Side-chain edits in a minibinder against a DUF2493 domain-containing protein

A binder at this site must cover nonpolar side chains while accommodating the many carboxylates around them on a largely helical surface. The target is a DUF2493 domain-containing protein from a marine sediment metagenome, and the binder is a 74-residue minibinder that meets it with its second and third helices. All structures and outcomes here are computed, not measured.

Target sequence: MKLLVTGDREWDRTDSMVDAFEDLFGTYNVKPSDIILIHGNCRGADKMAGEIGEFLGIDVRSYPAHWRHTDECLKDCREMQGRPAGVIRNGKMLTDNPDIELALSFHTDLAKSKGTGDMCRRVDKAGIDRRHFDD

Starting binder sequence: MSSSSSSLSSSDRESRKEFLREQMKYYLISMLSLRKERDESPGNPKKVKSLEETISSTREKFMEALDEYLELNQ

Computed backbone of the complex, before any changes:
Amino acid sequence: MKLLVTGDREWDRTDSMVDAFEDLFGTYNVKPSDIILIHGNCRGADKMAGEIGEFLGIDVRSYPAHWRHTDECLKDCREMQGRPAGVIRNGKMLTDNPDIELALSFHTDLAKSKGTGDMCRRVDKAGIDRRHFDD
Amino acid sequence: MSSSSSSLSSSDRESRKEFLREQMKYYLISMLSLRKERDESPGNPKKVKSLEETISSTREKFMEALDEYLELNQ
């Protein structure tokens, strides 16, 4: 199962994140070894999901935005940096992973979010099932 | 009402599944807390080693609980 996680950079609700993973295991009858976790490498929900993935031996694949180019970038790096980098990163997560089966979104007020809202709109437009957690 | 698989009744299976979910939740929250404590102790390698051993054993307990949960879920 290829799983996408997106959410609030201030998400600190461990109980709901843990419940989401346990519901996942039960609903789809999958083990951590059967999961590939895709996330945007942000603070909050992304970091929490990644840490859970590490504990469980889930194949965690992170997609950091290029907010600033570093010496580690290749000379021909064409990724945009700064403000657009997050939006470009969100698009790349879906383009590189057309086989995502489920998305989990974590935000207390999705309608007011920018990054999480952008990712959720892309997921929904792609026809990917999405489960939202607001507490 | 009948239940299939394992030796438990349908009611006992659901009760056992709920218990296992609570145990798994406890183990995951515990591992997150232990990792935070480890990260706050960089100058104490003996404490770091002890915390890493506890995280490893807690992960094993989680995996055992998950295996049973998935068996009951079949």

Each variant makes one edit to the best design so far, and only edits that improve on it are carried forward. Edited positions always belong to the binder.

The first variant changes R to K at position 35 in helix 2, where arginine lies against target E51 and F55 and forms a salt bridge with E54. The predicted outcome for binding is no change. Lysine keeps both neighbors and pairs with E51 instead, so either acid may serve as a partner.

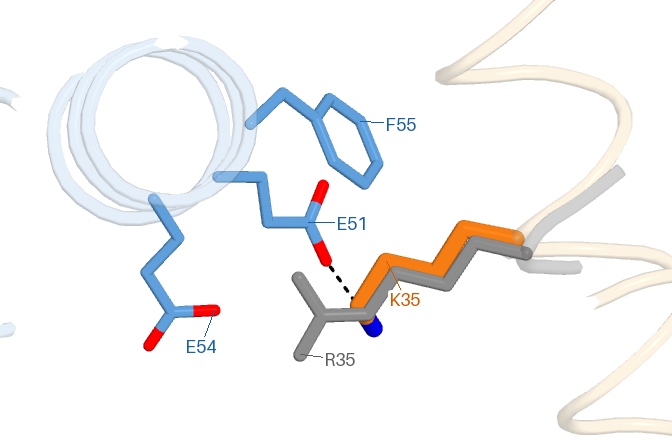
R to K at position 35 near target E51, E54 and F55, with the old side chain gray, the new one orange and target residues blue. These views use one predicted model apiece and draw its polar contacts as dashes; the text goes by what most predictions agree on, which may be fewer bonds.

The next edit is S to P at position 10 in helix 2, where serine makes no lasting target contact. Relative to the starting design, the predicted association is unaltered. Proline also stays clear of the target, which probably explains the tolerance.

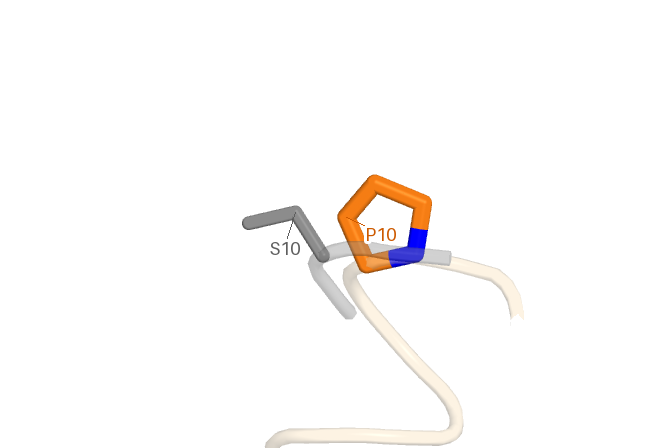
S to P at position 10, with no target residue near enough to draw.

K to Q at position 25 in helix 2 replaces a lysine that touches target D15 and V18, forms a salt bridge with D19 and has a backbone hydrogen bond with E22. Taken on its own, the edit appears to disfavor predicted binding. Glutamine retains V18 and the hydrogen bond but loses D15 and D19. Binder R21 picks up D19, which apparently does not compensate for the missing charge.

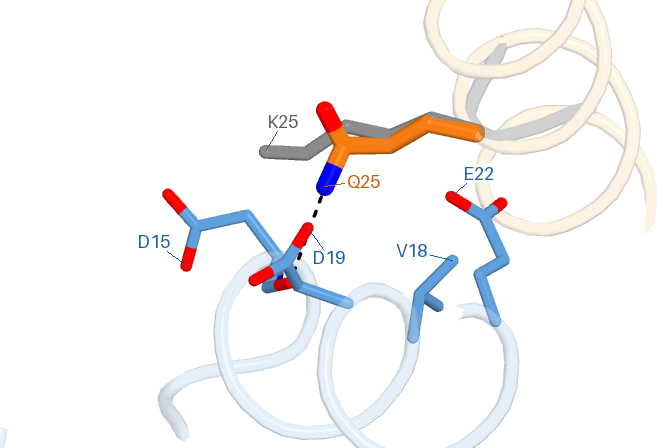
K to Q at position 25 near target D15, V18, D19 and E22.

R to W at position 21 in helix 2 replaces an arginine that forms salt bridges with target E22 and D23. The edit greatly hurts modelled binding. Tryptophan touches both acids and hydrogen bonds to E22, but distant contacts from binder R35 and L70 are lost. The bulky, rigid ring may disturb how the helices sit.

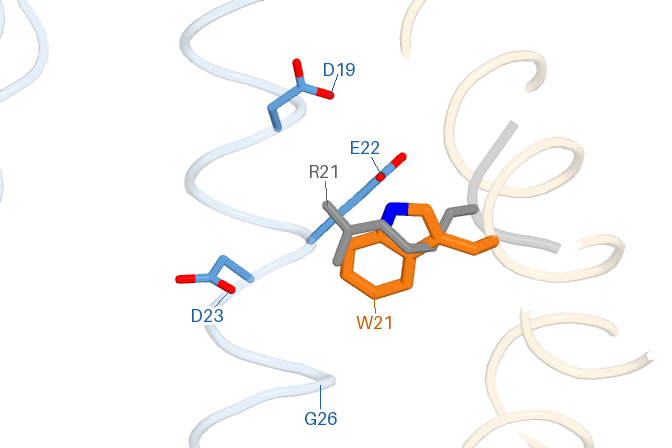
R to W at position 21 near target D19, E22, D23 and G26.

Another variant changes K to E at position 25, again replacing the partner of target D19. The predicted result is a decline in binding. Glutamate still touches V18 but puts negative charge close to D19 and E22, probably exchanging attraction for repulsion.

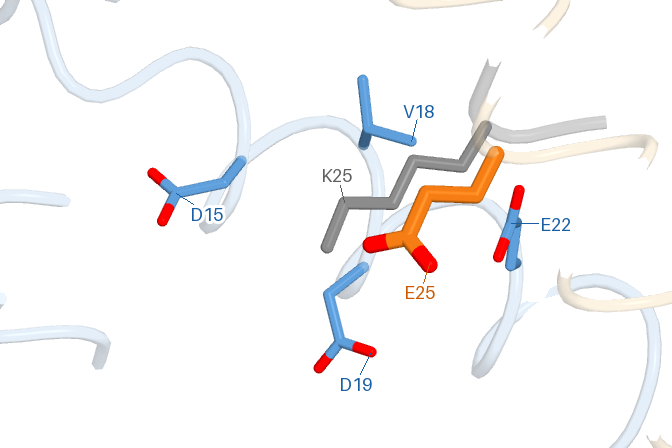
K to E at position 25 near target D15, V18, D19 and E22.

L to D at position 70 in helix 3 replaces a leucine resting against target N29 and K31. The edit strengthens the predicted association, and this variant becomes the best design so far. Aspartate only grazes those residues, while contacts shift elsewhere. Binder R21 gains target G26 and a hydrogen bond to T27, K25 trades its D15 contact and backbone hydrogen bond for packing against E22, and N73 loses its hydrogen bond to G26. A polar residue may suit this edge near K31, but no salt bridge appears, and the benefit could be indirect.

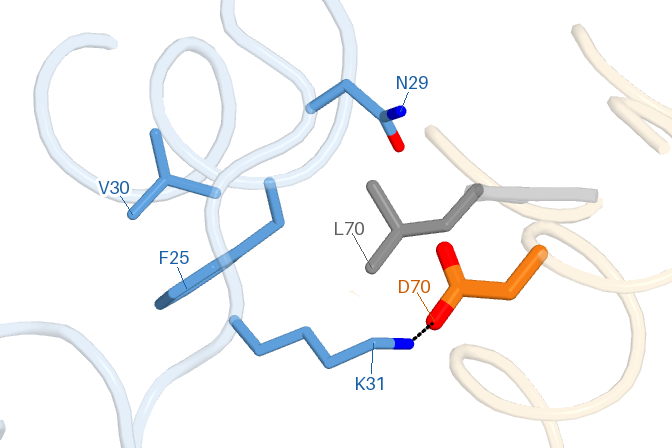
L to D at position 70 near target F25, N29, V30 and K31.

In the design now carrying D70, F to I at position 62 in helix 3 replaces a ring that contacts target F25 and L56. The edit appears to disfavor binding strongly in the prediction. Isoleucine keeps L56 and meets F55 but loses F25. The shorter, branched side chain probably cannot fill the same space.

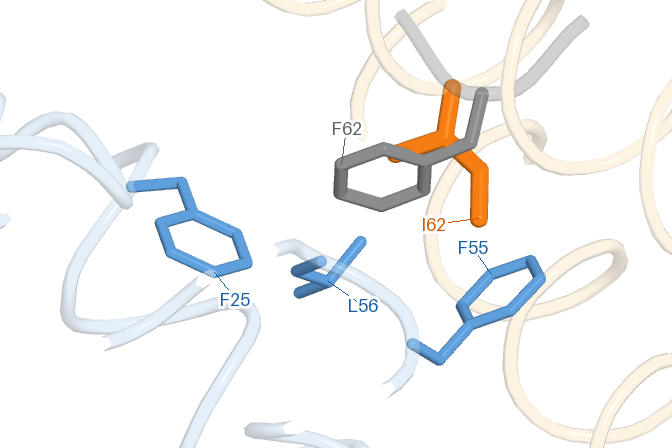
F to I at position 62 near target F25, F55 and L56.

L to D at position 32 in helix 2 replaces a leucine nestled against target T14, M48 and I52. Predicted binding suffers badly. The variant cannot be placed reliably on the target, so its contacts are unknown. Burying a carboxylate in this mostly nonpolar patch would likely be costly.

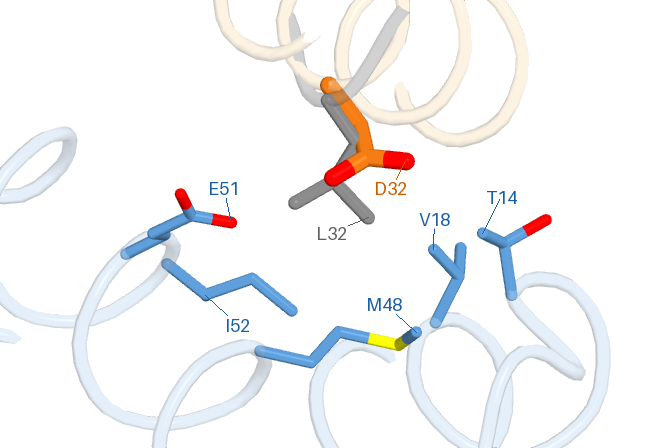
L to D at position 32, laid onto the earlier design's pose, near target T14, V18, M48, E51 and I52.

The next variant changes R to D at position 21, where arginine now pairs with target E22 and D23, touches G26 and hydrogen bonds to T27. The computed outcome is a steep decline in binding. Aspartate loses these contacts and sits close to E22, suggesting charge repulsion. Binder Y69 also loses a hydrogen bond to the target G26 backbone.

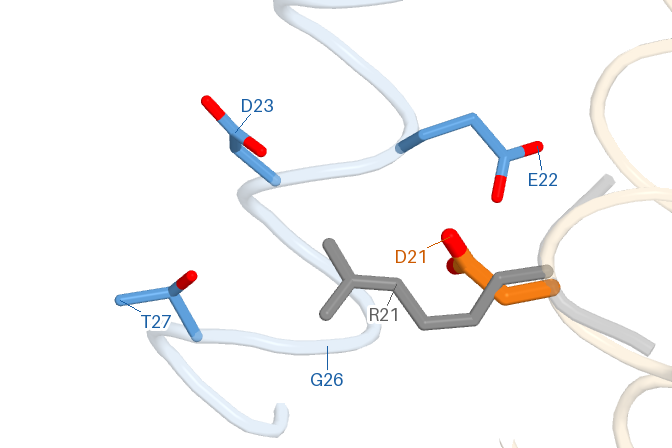
R to D at position 21 near target E22, D23, G26 and T27.

K to I at position 25 replaces a lysine that now lies against target V18 and E22 while still pairing with D19. Relative to the best design so far, the predicted association is much weaker. No dependable bound arrangement emerges. Together with the glutamine and glutamate variants, this suggests that the position needs a long, positively charged side chain.

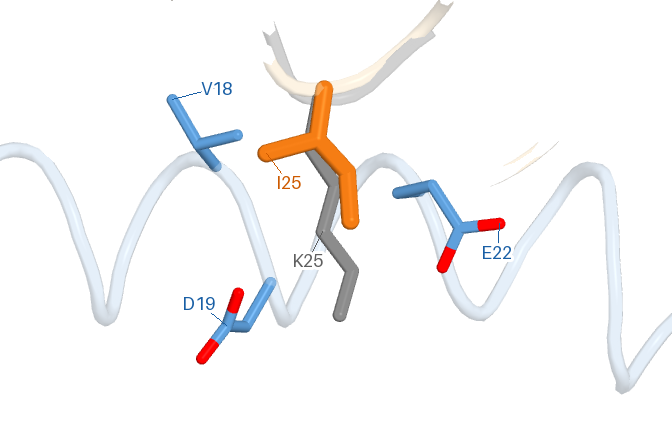
K to I at position 25, laid onto the earlier design's pose, near target V18, D19 and E22.

R to I at position 21 again replaces the arginine that engages target E22, D23, G26 and T27. Taken on its own, the edit appears neutral for predicted binding. Isoleucine only brushes E22, while binder K25 packs more closely with D19. The arginine's salt bridges therefore seem dispensable, and the earlier losses here more likely reflect bulk and negative charge.

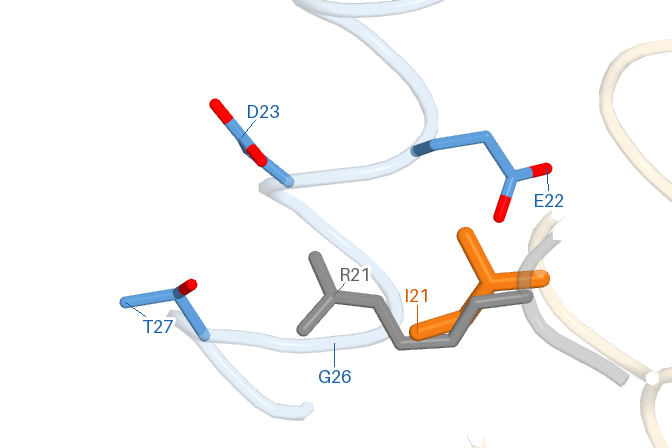
R to I at position 21 near target E22, D23, G26 and T27.

M to R at position 24 in helix 2 replaces a methionine in marginal contact with target E22. The edit neither helps nor hurts modelled binding. The new arginine forms a salt bridge with E22, but binder R21 loses its own, along with its G26 and T27 contacts. The two arginines may be competing for one acid.

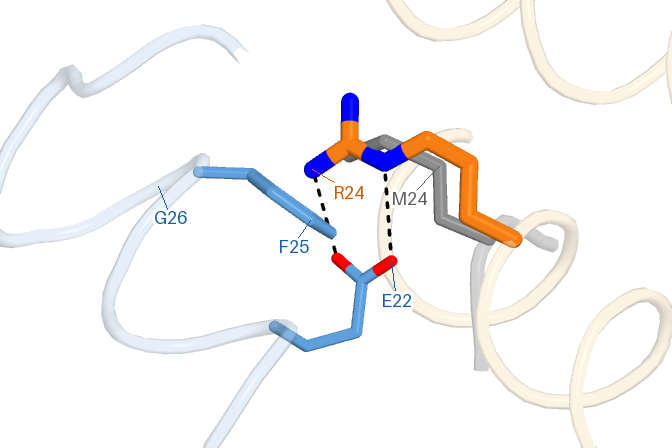
M to R at position 24 near target E22, F25 and G26.

Another variant changes L to Q at position 32, where leucine contacts target T14, M48 and I52. The predicted outcome is a large drop in binding. Glutamine retains only T14. Since a neutral amide fares poorly as well as aspartate, the loss of nonpolar contact with M48 and I52 is a likely cause.

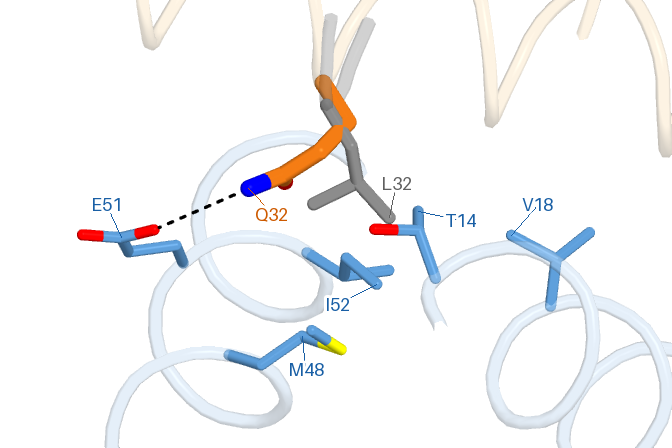
L to Q at position 32 near target T14, V18, M48, E51 and I52.

R to L at position 21 replaces the arginine bridging target E22 and D23. The predicted association is essentially unchanged. Leucine touches only G26, while binder M24 gains target F25, I29 gains T14, and K25 regains its backbone hydrogen bond with E22. As with isoleucine, a medium-sized aliphatic side chain seems to fit, perhaps helped by adjustments nearby.

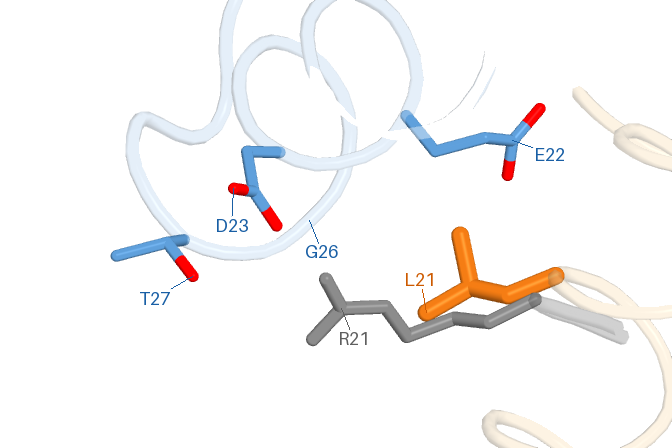
R to L at position 21 near target E22, D23, G26 and T27.

Y to F at position 69 in helix 3 replaces a tyrosine that lies over target G26 and hydrogen bonds to its backbone. The edit appears to favor predicted binding, and this variant becomes the best design so far. Phenylalanine keeps the G26 contact without the hydrogen bond. The hydroxyl may cost more to remove from water than its bond repays, though the contacts alone do not explain the gain.

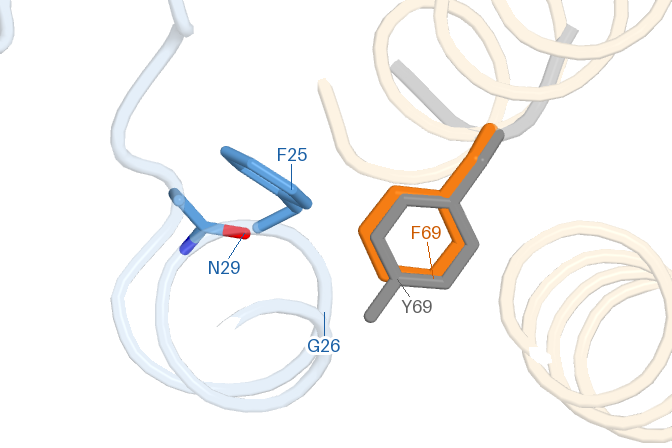
Y to F at position 69 near target F25, G26 and N29.

With D70 and F69 in place, S to A at position 15 in helix 2 replaces a serine with no persistent target contact. The edit neither helps nor hurts computed binding. Alanine likewise stays off the target, and any benefit to the helix goes undetected.

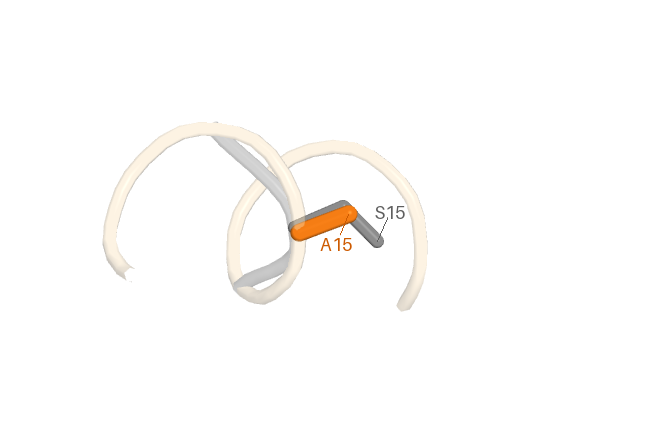
S to A at position 15, with no target residue near enough to draw.

The best design overall carries L to D at position 70 and Y to F at position 69. It is predicted to bind far better than the starting design, and its interface is modelled with confidence.

Final binder sequence: MSSSSSSLSSSDRESRKEFLREQMKYYLISMLSLRKERDESPGNPKKVKSLEETISSTREKFMEALDEFDELNQ

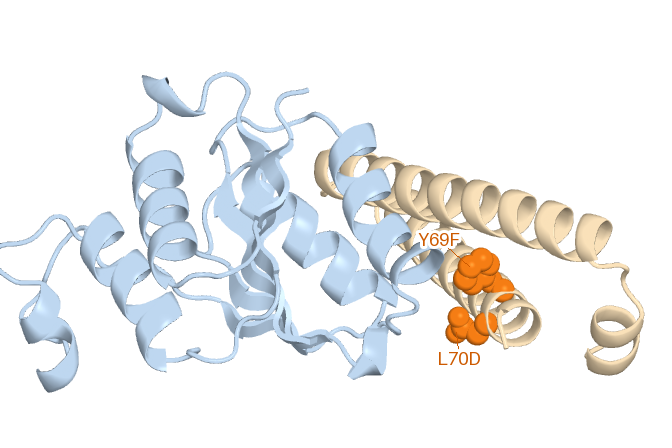
The final complex, with the target pale blue, the binder pale orange and the side chains that differ from the start as orange spheres.

For this target, the predictions favor a nonpolar core with leucine at binder position 32 against target M48 and I52, and phenylalanine at 62 against F25 and L56. Binder L28, I29, M31, I55, M63 and L66 extend that core over target V18, P32, F55 and L56, although none was varied. Among the charged positions, lysine at 25 beside target D19 is preferred to every replacement tried, while position 35 accepts arginine or lysine near E51 and E54. Position 21 accepts arginine, isoleucine or leucine. At the edge, the predictions favor phenylalanine over tyrosine at 69 and aspartate over leucine at 70. They disfavor polar residues at 32, a smaller branched residue at 62, loss of the positive charge at 25, tryptophan at 21, and acids at 21 or 25 facing the target's carboxylates.